# Side-chain edits in a nanobody against an ADF-H domain

The target is a eukaryotic protein containing an actin-depolymerizing factor homology (ADF-H) domain. The site is a mostly helical surface where hydrophobic side chains lie among charged ones.

Target sequence: MASGVALTDECLNVYLDLQSKKKYRYILYKLSDDFKEIVVDFAAPRDDSEDVKEAYDEFCGKLFAAENAGQGRYGVFDVHYQVDSRELDKVVFITWVTDSLPIKQKMLYASSNKALRAKMTGIHTEIQCNDASDLKLENVIAKCRQKSYE

Starting nanobody: EVQLVESGGGLVQPGGSLRLSCAASGFNIRYYRMSWVRQAPGKGLEWIGGIYFLGDTDYNPSLKSLVTISRDNSKNTLYLQMNSLRAEDTATYYCARDNNFKAPRSRAGFAYWGQGTTVTVSS

Structure prediction before any mutation:
């Protein structure tokens, strides 16, 4: 499944800056224009004074901009939430591939998912999102909570 | 060409209601945060509220009980429902598109505005 789409070193370095160093709130990845690589599209600096809901809405806005351009994305978001007055951070991997994407892009994002995921240690929850309803933050948090019991 | 055209203003009695419309063209409102703002005569701009990418709304706390924002993506149109109108609600009402990815609760984040529609609340 890694047959033709490569990861740049930057993809992994930026992920580690999010996961280990808490430098970023979220990262977006995309296929390069020639469809040969997965590259970093945007890395959002972490601002702990910012409401997680507002940061997540910005993340979704960038996913919608990609959809408008006929493109998919992979997203990594560090979700902050509370359970029983304890604060938790869980890193979520989101695949954004909508029905409006050209078939070639749908297939490339689907086939490249495993290669990218295999190098991203510390992902708590993986979610495939095909439309706006899949992105609802309360559903993402619910999946993080459910996965924590496994 | 990006255009925003507000409509539905007019003269209304105190206690009355109005629904304002903002017809957008040249872009798809689904892909943008949108806001309503108003300017009373001789006053500065006041943010009324906005609608986020996933459809959630947020409102100026002082107006929250009086207004409702909605959109119809199939008509590319944003709406402002206003109820229990008072004389102090007399203003020109504008819709605005925010190209800033930061929170759209302030005037500083708006790049595109309509021409406005005037609402007069008078006995």
């Amino acid at each position: 499944m890694a047959s033709g789409v490569a990861l740049t070193d930057e993809c992994l370095n930026v992920y580690l800056d999010l996961q280990s160093k808490k430098k970023y709130r979220y990262i977006l990845y995309k296929l390069s224009d020639d469809f040969k690589e997965i590259v970093v599209d945007f890395a959002a600096p972490r601002d702990d004074s910012e409401d997680v809901k507002e940061a997540y809405d910005e993340f979704c806005g960038k996913l919608f901009a990609a959809e408008n351009a006929g493109q998919g994305r992979y997203g990594v978001f560090d979700v902050h939430y509370q359970v029983d007055s304890r604060e938790l951070d869980k890193v979520v991997f989101i695949t954004w591939v909508t029905d409006s994407l050209p078939i070639k892009q749908k297939m490339l994002y689907a086939s490249s998912n495993k290669a990218l995921r295999a190098k991203m240690t510390g992902i708590h929850t993986e979610i495939q999102c095909n439309d706006a309803s899949d992105l609802k933050l309360e559903n993402v948090i619910a999946k993080c909570r459910q996965k924590s019991y496994e | 060409e990006v255009q925003l055209v507000e409509s539905g203003g007019g003269l209304v009695q105190p206690g009355g209601s109005l629904r304002l419309s903002c017809a957008a063209s040249g872009f798809n409102i689904r892909y943008y945060r949108m806001s309503w703002v108003r300017q009373a005569p001789g006053k500065g701009l006041e943010w009324i509220g906005g609608i986020y990418f996933l459809g959630d709304t947020d409102y100026n706390p002082s107006l929250k009980s009086l207004v409702t924002i909605s959109r119809d993506n199939s008509k590319n149109t944003l709406y402002l429902q206003m109820n229990s109108l008072r004389a102090e609600d007399t203003a020109t009402y504008y819709c605005a598109r925010d190209n800033n990815f930061k929170a759209p609760r302030s005037r500083a984040g708006f790049a595109y505005w309509g021409q406005g529609t005037t609402v007069t609340v008078s006995s």

All structures and binding changes here are computed, with none measured at the bench. Numbering is sequential along each chain and follows no antibody scheme.

At the start, the binder's Arg30, Tyr31, Phe53 and Leu54 gather around target Phe64. Binder Arg30, Arg33 and Asp56 form salt bridges with target Glu67, Asp57 and Lys53, respectively. Each mutant is compared with its parent, the best design so far.

## 1. Tyr52Asn

If Tyr52Asn were made in CDR2, binding would probably be greatly improved. Tyrosine rests against target Asp57, whereas asparagine hydrogen-bonds to it, and a small amide may suit that carboxylate better than a bulky ring.

Binder Arg30 and Asp56 also gain salt bridges to target Asp131 and Lys136, while binder Phe53 meets target Cys60 and loses its backbone hydrogen bond to target Asp57. The edit is kept.

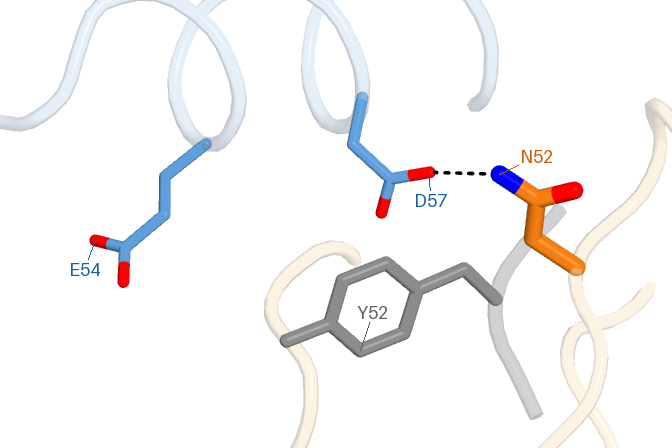
Tyr52Asn, with the old side chain in gray, the new one in orange, and target Glu54 and Asp57 in blue. Each close-up shows one of several predicted models, with close polar atoms joined by dashes; a bond that most other predictions lack is treated as absent in the text.

## 2. Tyr32Phe

The model says Tyr32Phe leaves the interface about as strong as before. Either ring at this CDR1 position only grazes target Asn68, so the hydroxyl seems dispensable. Binder Phe101 loses contact with target Glu58 at no evident cost. The parent stays.

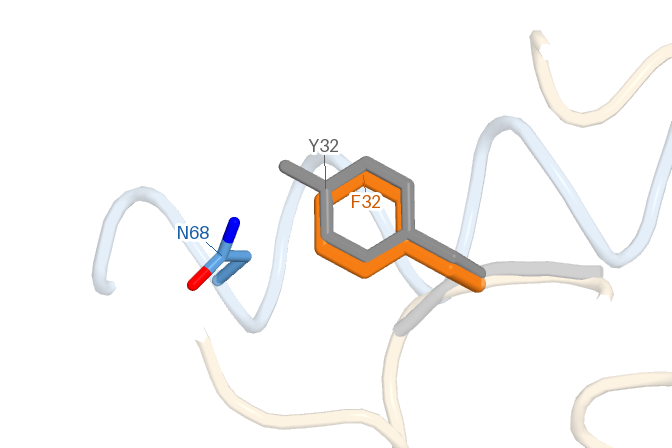
Tyr32Phe beside target Asn68.

## 3. Phe53Trp

The Phe53Trp mutant is predicted to bind better. Both rings lie across target Asp57, Cys60, Gly61 and Phe64, and tryptophan adds hydrogen bonds to the side chain and backbone of that aspartate. Glycine leaves room on a helix surface, which the broader indole may fill more fully. This mutant becomes the parent.

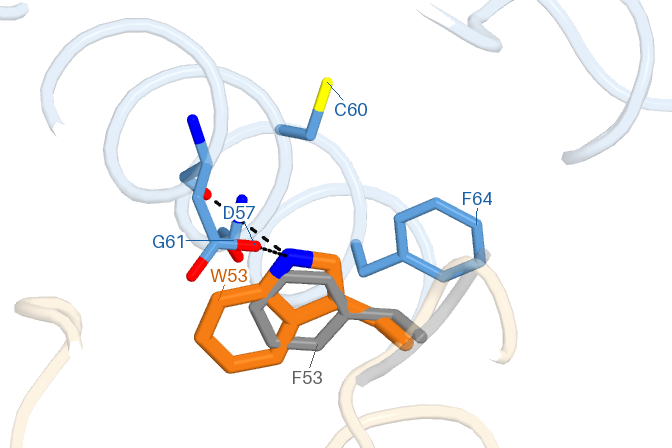
Phe53Trp against target Asp57, Cys60, Gly61 and Phe64.

## 4. Arg107Pro

With Arg107Pro in CDR3, binding would probably be improved. Neither residue has a lasting contact with the target, so the effect is presumably indirect, perhaps through proline restricting the loop's shape.

Binder Lys102 gains a salt bridge to target Glu50. Meanwhile, target Asp57 loses its salt bridge with binder Arg33 and its side-chain hydrogen bonds with binder Asn52 and Trp53, and ends up near the like charge of binder Asp56. The edit is carried forward.

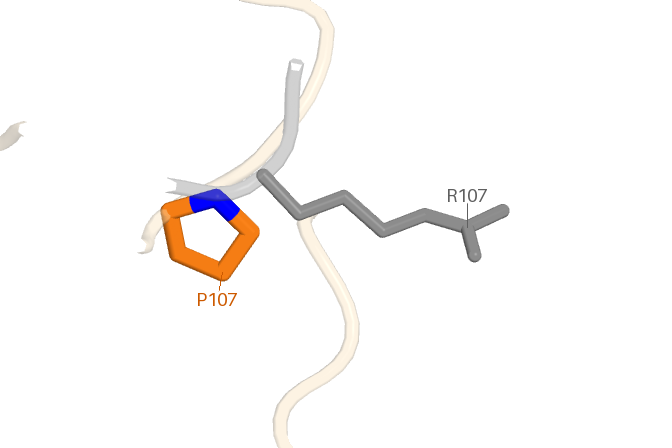
Arg107Pro, with no target residue near enough to draw.

## 5. Phe101Val

According to the model, Phe101Val weakens the interface. This CDR3 ring spans target Glu58, Gly61, Lys62 and Ala65, a stretch of helix that valine appears too short to reach. The bonds to target Asp57 lost with Arg107Pro return without making up the difference, and binder Asp56 parts from target Lys53. Phenylalanine stays.

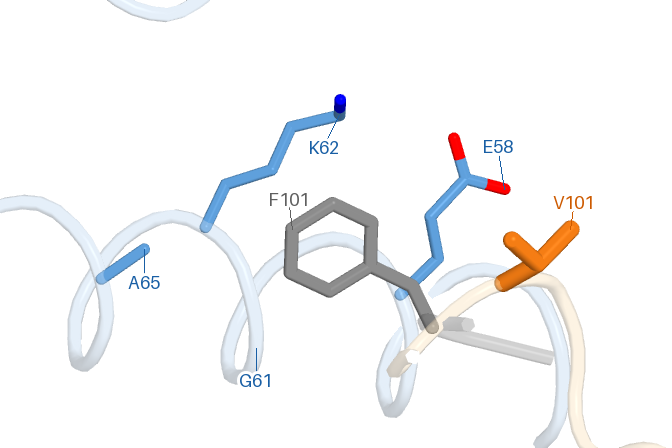
Phe101Val with target Glu58, Gly61, Lys62 and Ala65.

## 6. Trp53Phe

For Trp53Phe, the prediction is much worse binding. Phenylalanine touches the same target residues but lacks the hydrogen bond to the backbone of target Asp57. Binder Phe101 also loses target Ala65, and binder Lys102 loses its bridge to target Glu58.

This reversal costs more than Phe53Trp gained, suggesting that the larger ring matters more once Pro107 is in the binder. The parent keeps tryptophan.

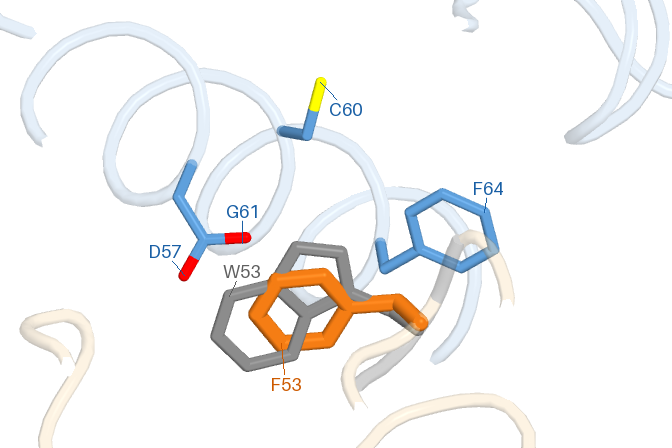
Trp53Phe against target Asp57, Cys60, Gly61 and Phe64.

## 7. Lys102Ser

If Lys102Ser were made, binding would probably be compromised. The CDR3 lysine forms salt bridges with target Glu50 and Glu58, while serine merely brushes the latter. This acidic patch seems to favor a long, positively charged side chain. The edit is dropped.

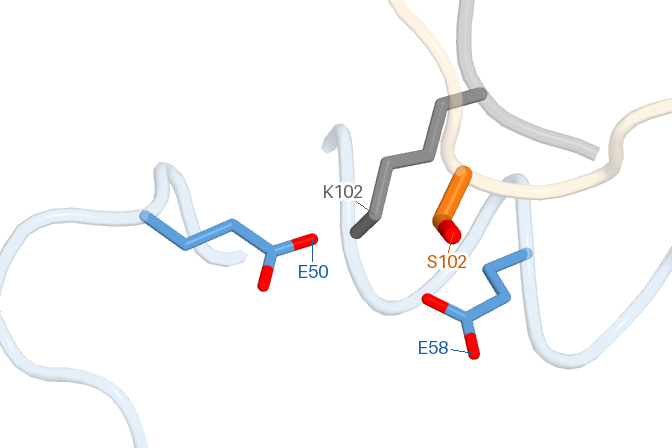
Lys102Ser near target Glu50 and Glu58.

## 8. Tyr31Val

The model says Tyr31Val weakens the interface. The CDR1 tyrosine lies against target Phe64, Glu67 and Asn68. Valine loses the glutamate while keeping the others, so a short, branched side chain probably covers too little of this surface. Tyrosine is retained.

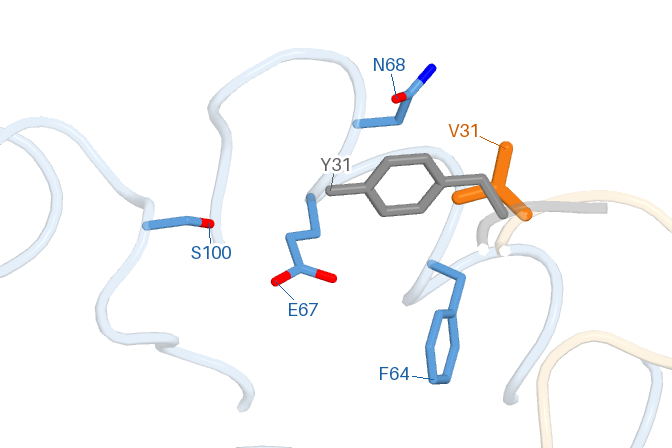
Tyr31Val with target Phe64, Glu67, Asn68 and Ser100.

## 9. Arg105Leu

The Arg105Leu mutant is expected to bind worse. Neither side chain at this CDR3 position holds a steady contact with the target, and the contacts do not explain the result. Losing positive charge near an acidic surface is one possible cause. The parent is unchanged.

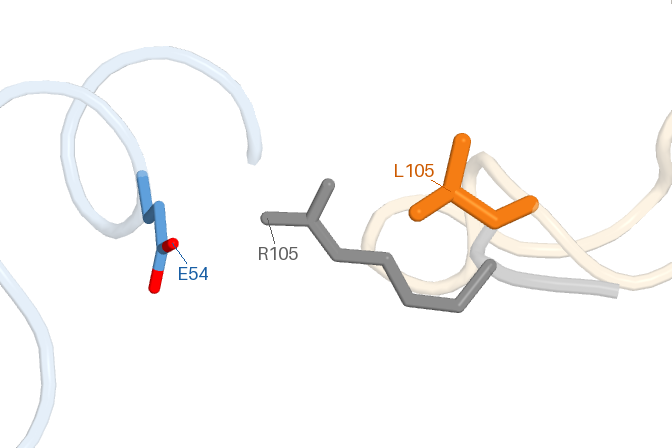
Arg105Leu with target Glu54.

## 10. Trp53Tyr

With Trp53Tyr, binding would probably be severely compromised. Yet tyrosine keeps the same packing partners and the hydrogen bond to the backbone of target Asp57, and even bonds to its side chain. Binder Asp56 and Lys102 lose bridges to target Lys53 and Glu50, while binder Arg105 gains one to target Glu54.

Since both tyrosine and phenylalanine fall short, the indole's size and shape explain its advantage more plausibly than hydrogen bonding alone. Tryptophan stays.

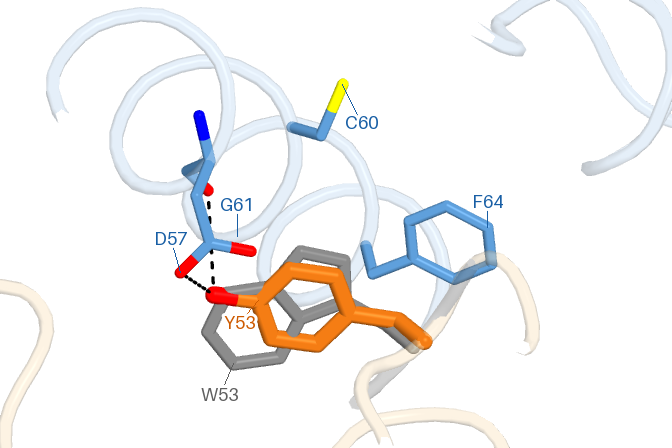
Trp53Tyr against target Asp57, Cys60, Gly61 and Phe64.

## 11. Lys102Tyr

In the model, Lys102Tyr weakens the interface. Tyrosine gives up the salt bridges to target Glu50 and Glu58 and finds no stable partner, and binder Asp56 loses its bridge to target Lys53. A large neutral residue falls short here as a small one did, which points to charge. The parent keeps lysine.

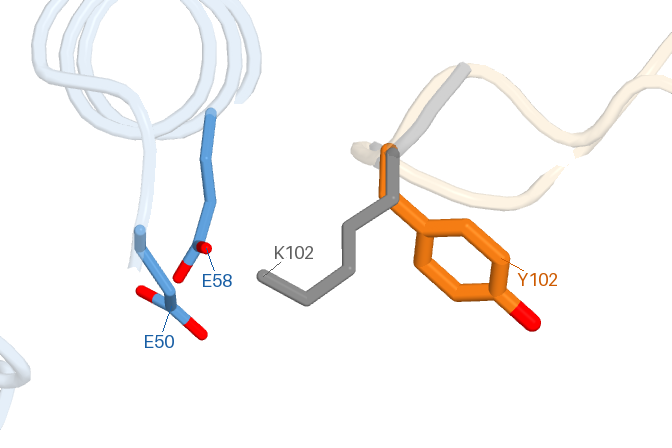
Lys102Tyr near target Glu50 and Glu58.

## 12. Arg30Tyr

For Arg30Tyr in CDR1, predicted binding is worse. Tyrosine still leans on target Phe64 but cannot replace arginine's salt bridge to target Glu67. Binder Lys102 also loses its bridges, and a new hydrogen bond from binder Tyr32 to target Asn68 apparently does not compensate. The edit is set aside.

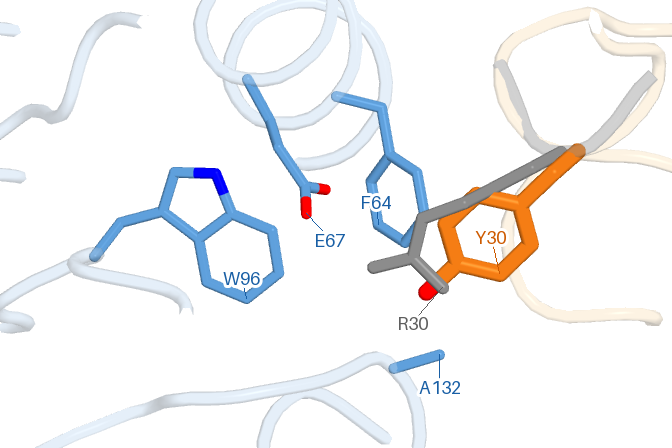
Arg30Tyr with target Phe64, Glu67, Trp96 and Ala132.

## 13. Arg30Asp

If Arg30Asp were made, binding would probably be greatly impaired. The model cannot place this mutant on the target with confidence, so its contacts are unknown. A short acid would plausibly lose arginine's packing against target Phe64 and repel target Glu67. Arginine stays.

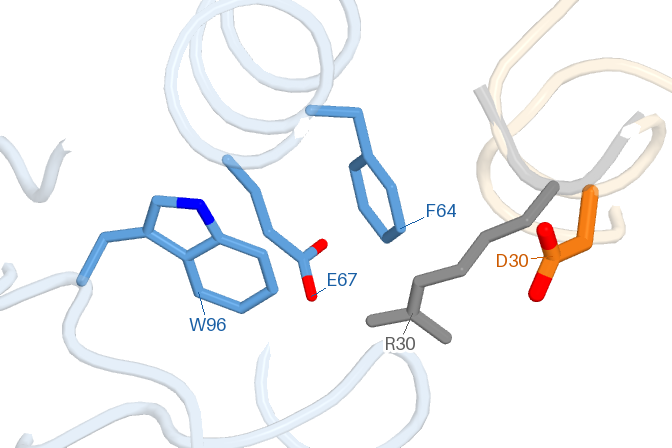
Arg30Asp laid onto the parent's pose, with target Phe64, Glu67 and Trp96.

## 14. Leu54Tyr

The model says Leu54Tyr weakens the interface sharply. The CDR2 leucine nestles among target Cys60, Ala132 and Leu135, and its backbone hydrogen-bonds to target Lys136. Tyrosine loses that bond and the contact with target Leu135, instead pressing against the lysine and bonding to target Asp57. Binder Asp56 also loses its bridge to target Lys53. The ring may be too long for this spot, and the edit is dropped.

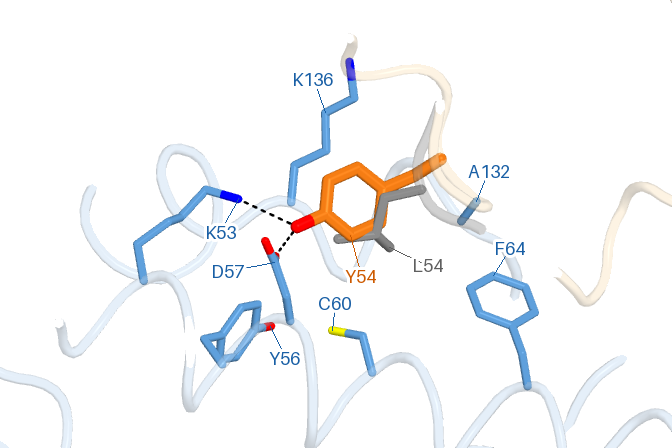
Leu54Tyr among target Lys53, Tyr56, Asp57, Cys60, Phe64, Ala132 and Lys136.

## 15. Tyr32Asn

The Tyr32Asn mutant is predicted to bind worse. Only a glancing contact with target Asn68 disappears, which hardly explains the result. Because phenylalanine was tolerated in an earlier parent, an aromatic ring here may support the binder's own loops. The parent stands.

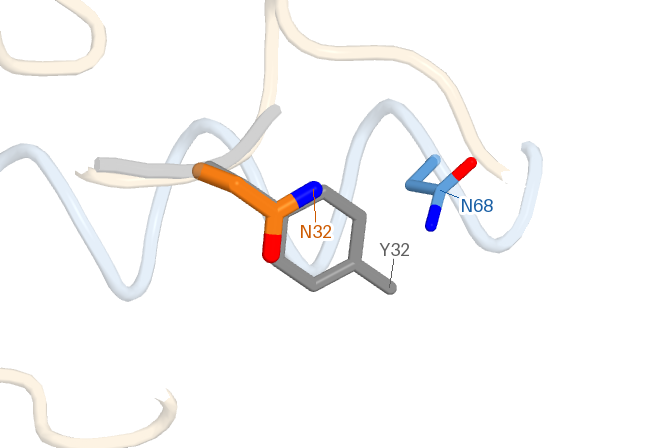
Tyr32Asn beside target Asn68.

## 16. Phe101Glu

With Phe101Glu, binding would probably be compromised. Glutamate keeps none of the ring's contacts with target Glu58, Gly61, Lys62 and Ala65, and its charge is likely unwelcome on this acidic helix. As with valine, bonds to target Asp57 return without offsetting the loss. The edit is not kept.

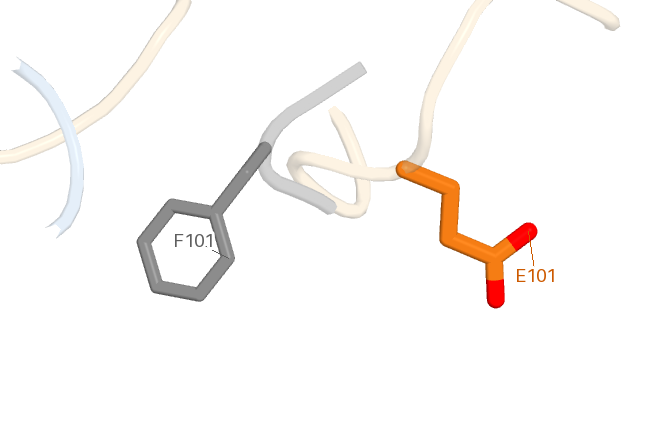
Phe101Glu, with the parent laid onto the mutant's pose and no target residue near enough to draw.

## 17. Phe101Pro

According to the model, Phe101Pro weakens the interface. Proline only skims target Glu58 and leaves the rest of the ring's patch uncovered, although the bonds to target Asp57 again return. Valine, glutamate and proline differ chemically, so lost ring packing is their likeliest shared problem. Phenylalanine stays.

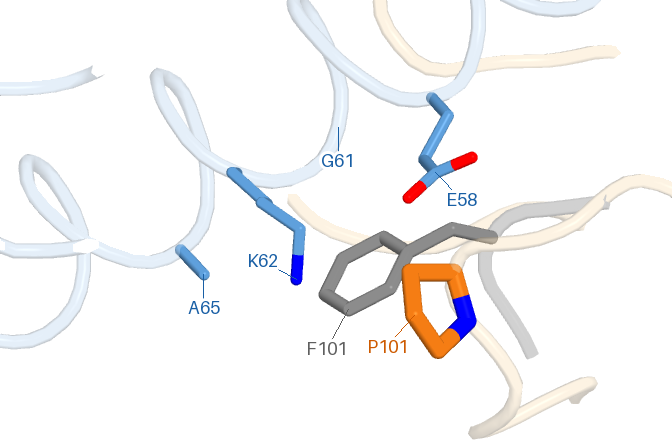
Phe101Pro with target Glu58, Gly61, Lys62 and Ala65.

## What this target wants from a binder

The best design is Tyr52Asn/Phe53Trp/Arg107Pro. It has a confidently modelled interface and is predicted to bind far better than the start.

Final sequence: EVQLVESGGGLVQPGGSLRLSCAASGFNIRYYRMSWVRQAPGKGLEWIGGINWLGDTDYNPSLKSLVTISRDNSKNTLYLQMNSLRAEDTATYYCARDNNFKAPRSPAGFAYWGQGTTVTVSS

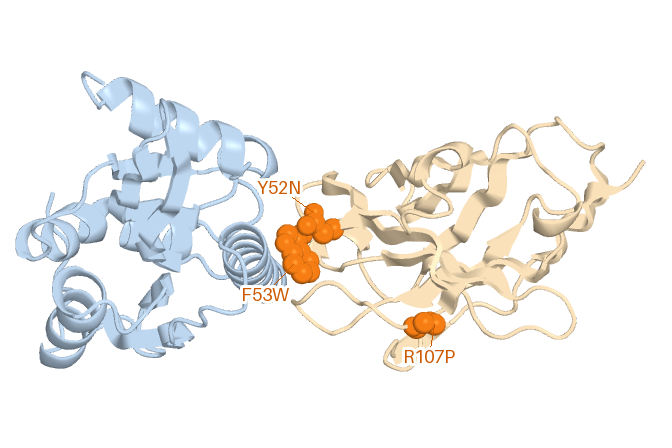
The whole final complex, with the target in pale blue, the binder in pale orange and the side chains that differ from the start as orange spheres.

The predictions favor aromatic cover along the target helix that carries Gly61 and Phe64, supplied by binder Trp53, Phe101 and Tyr31, with the aliphatic Leu54 alongside. Around this core they favor complementary charges: binder Arg30 for target Glu67, binder Lys102 for target Glu50 and Glu58, and, though it was never varied, binder Asp56 for target Lys53 and Lys136.

Binder positions with little direct contact also appear to matter. The model prefers asparagine over tyrosine at 52, proline over arginine at 107, arginine over leucine at 105, and an aromatic ring at 32.

The largest predicted losses come from a smaller ring at binder position 53, tyrosine at 54 and aspartate at 30. Removing the ring at 31 or 101, or the charge at 102, is also disfavored. Extra hydrogen bonds to target Asp57 are a poor guide on their own, since several mutants gain them and are still predicted to bind worse.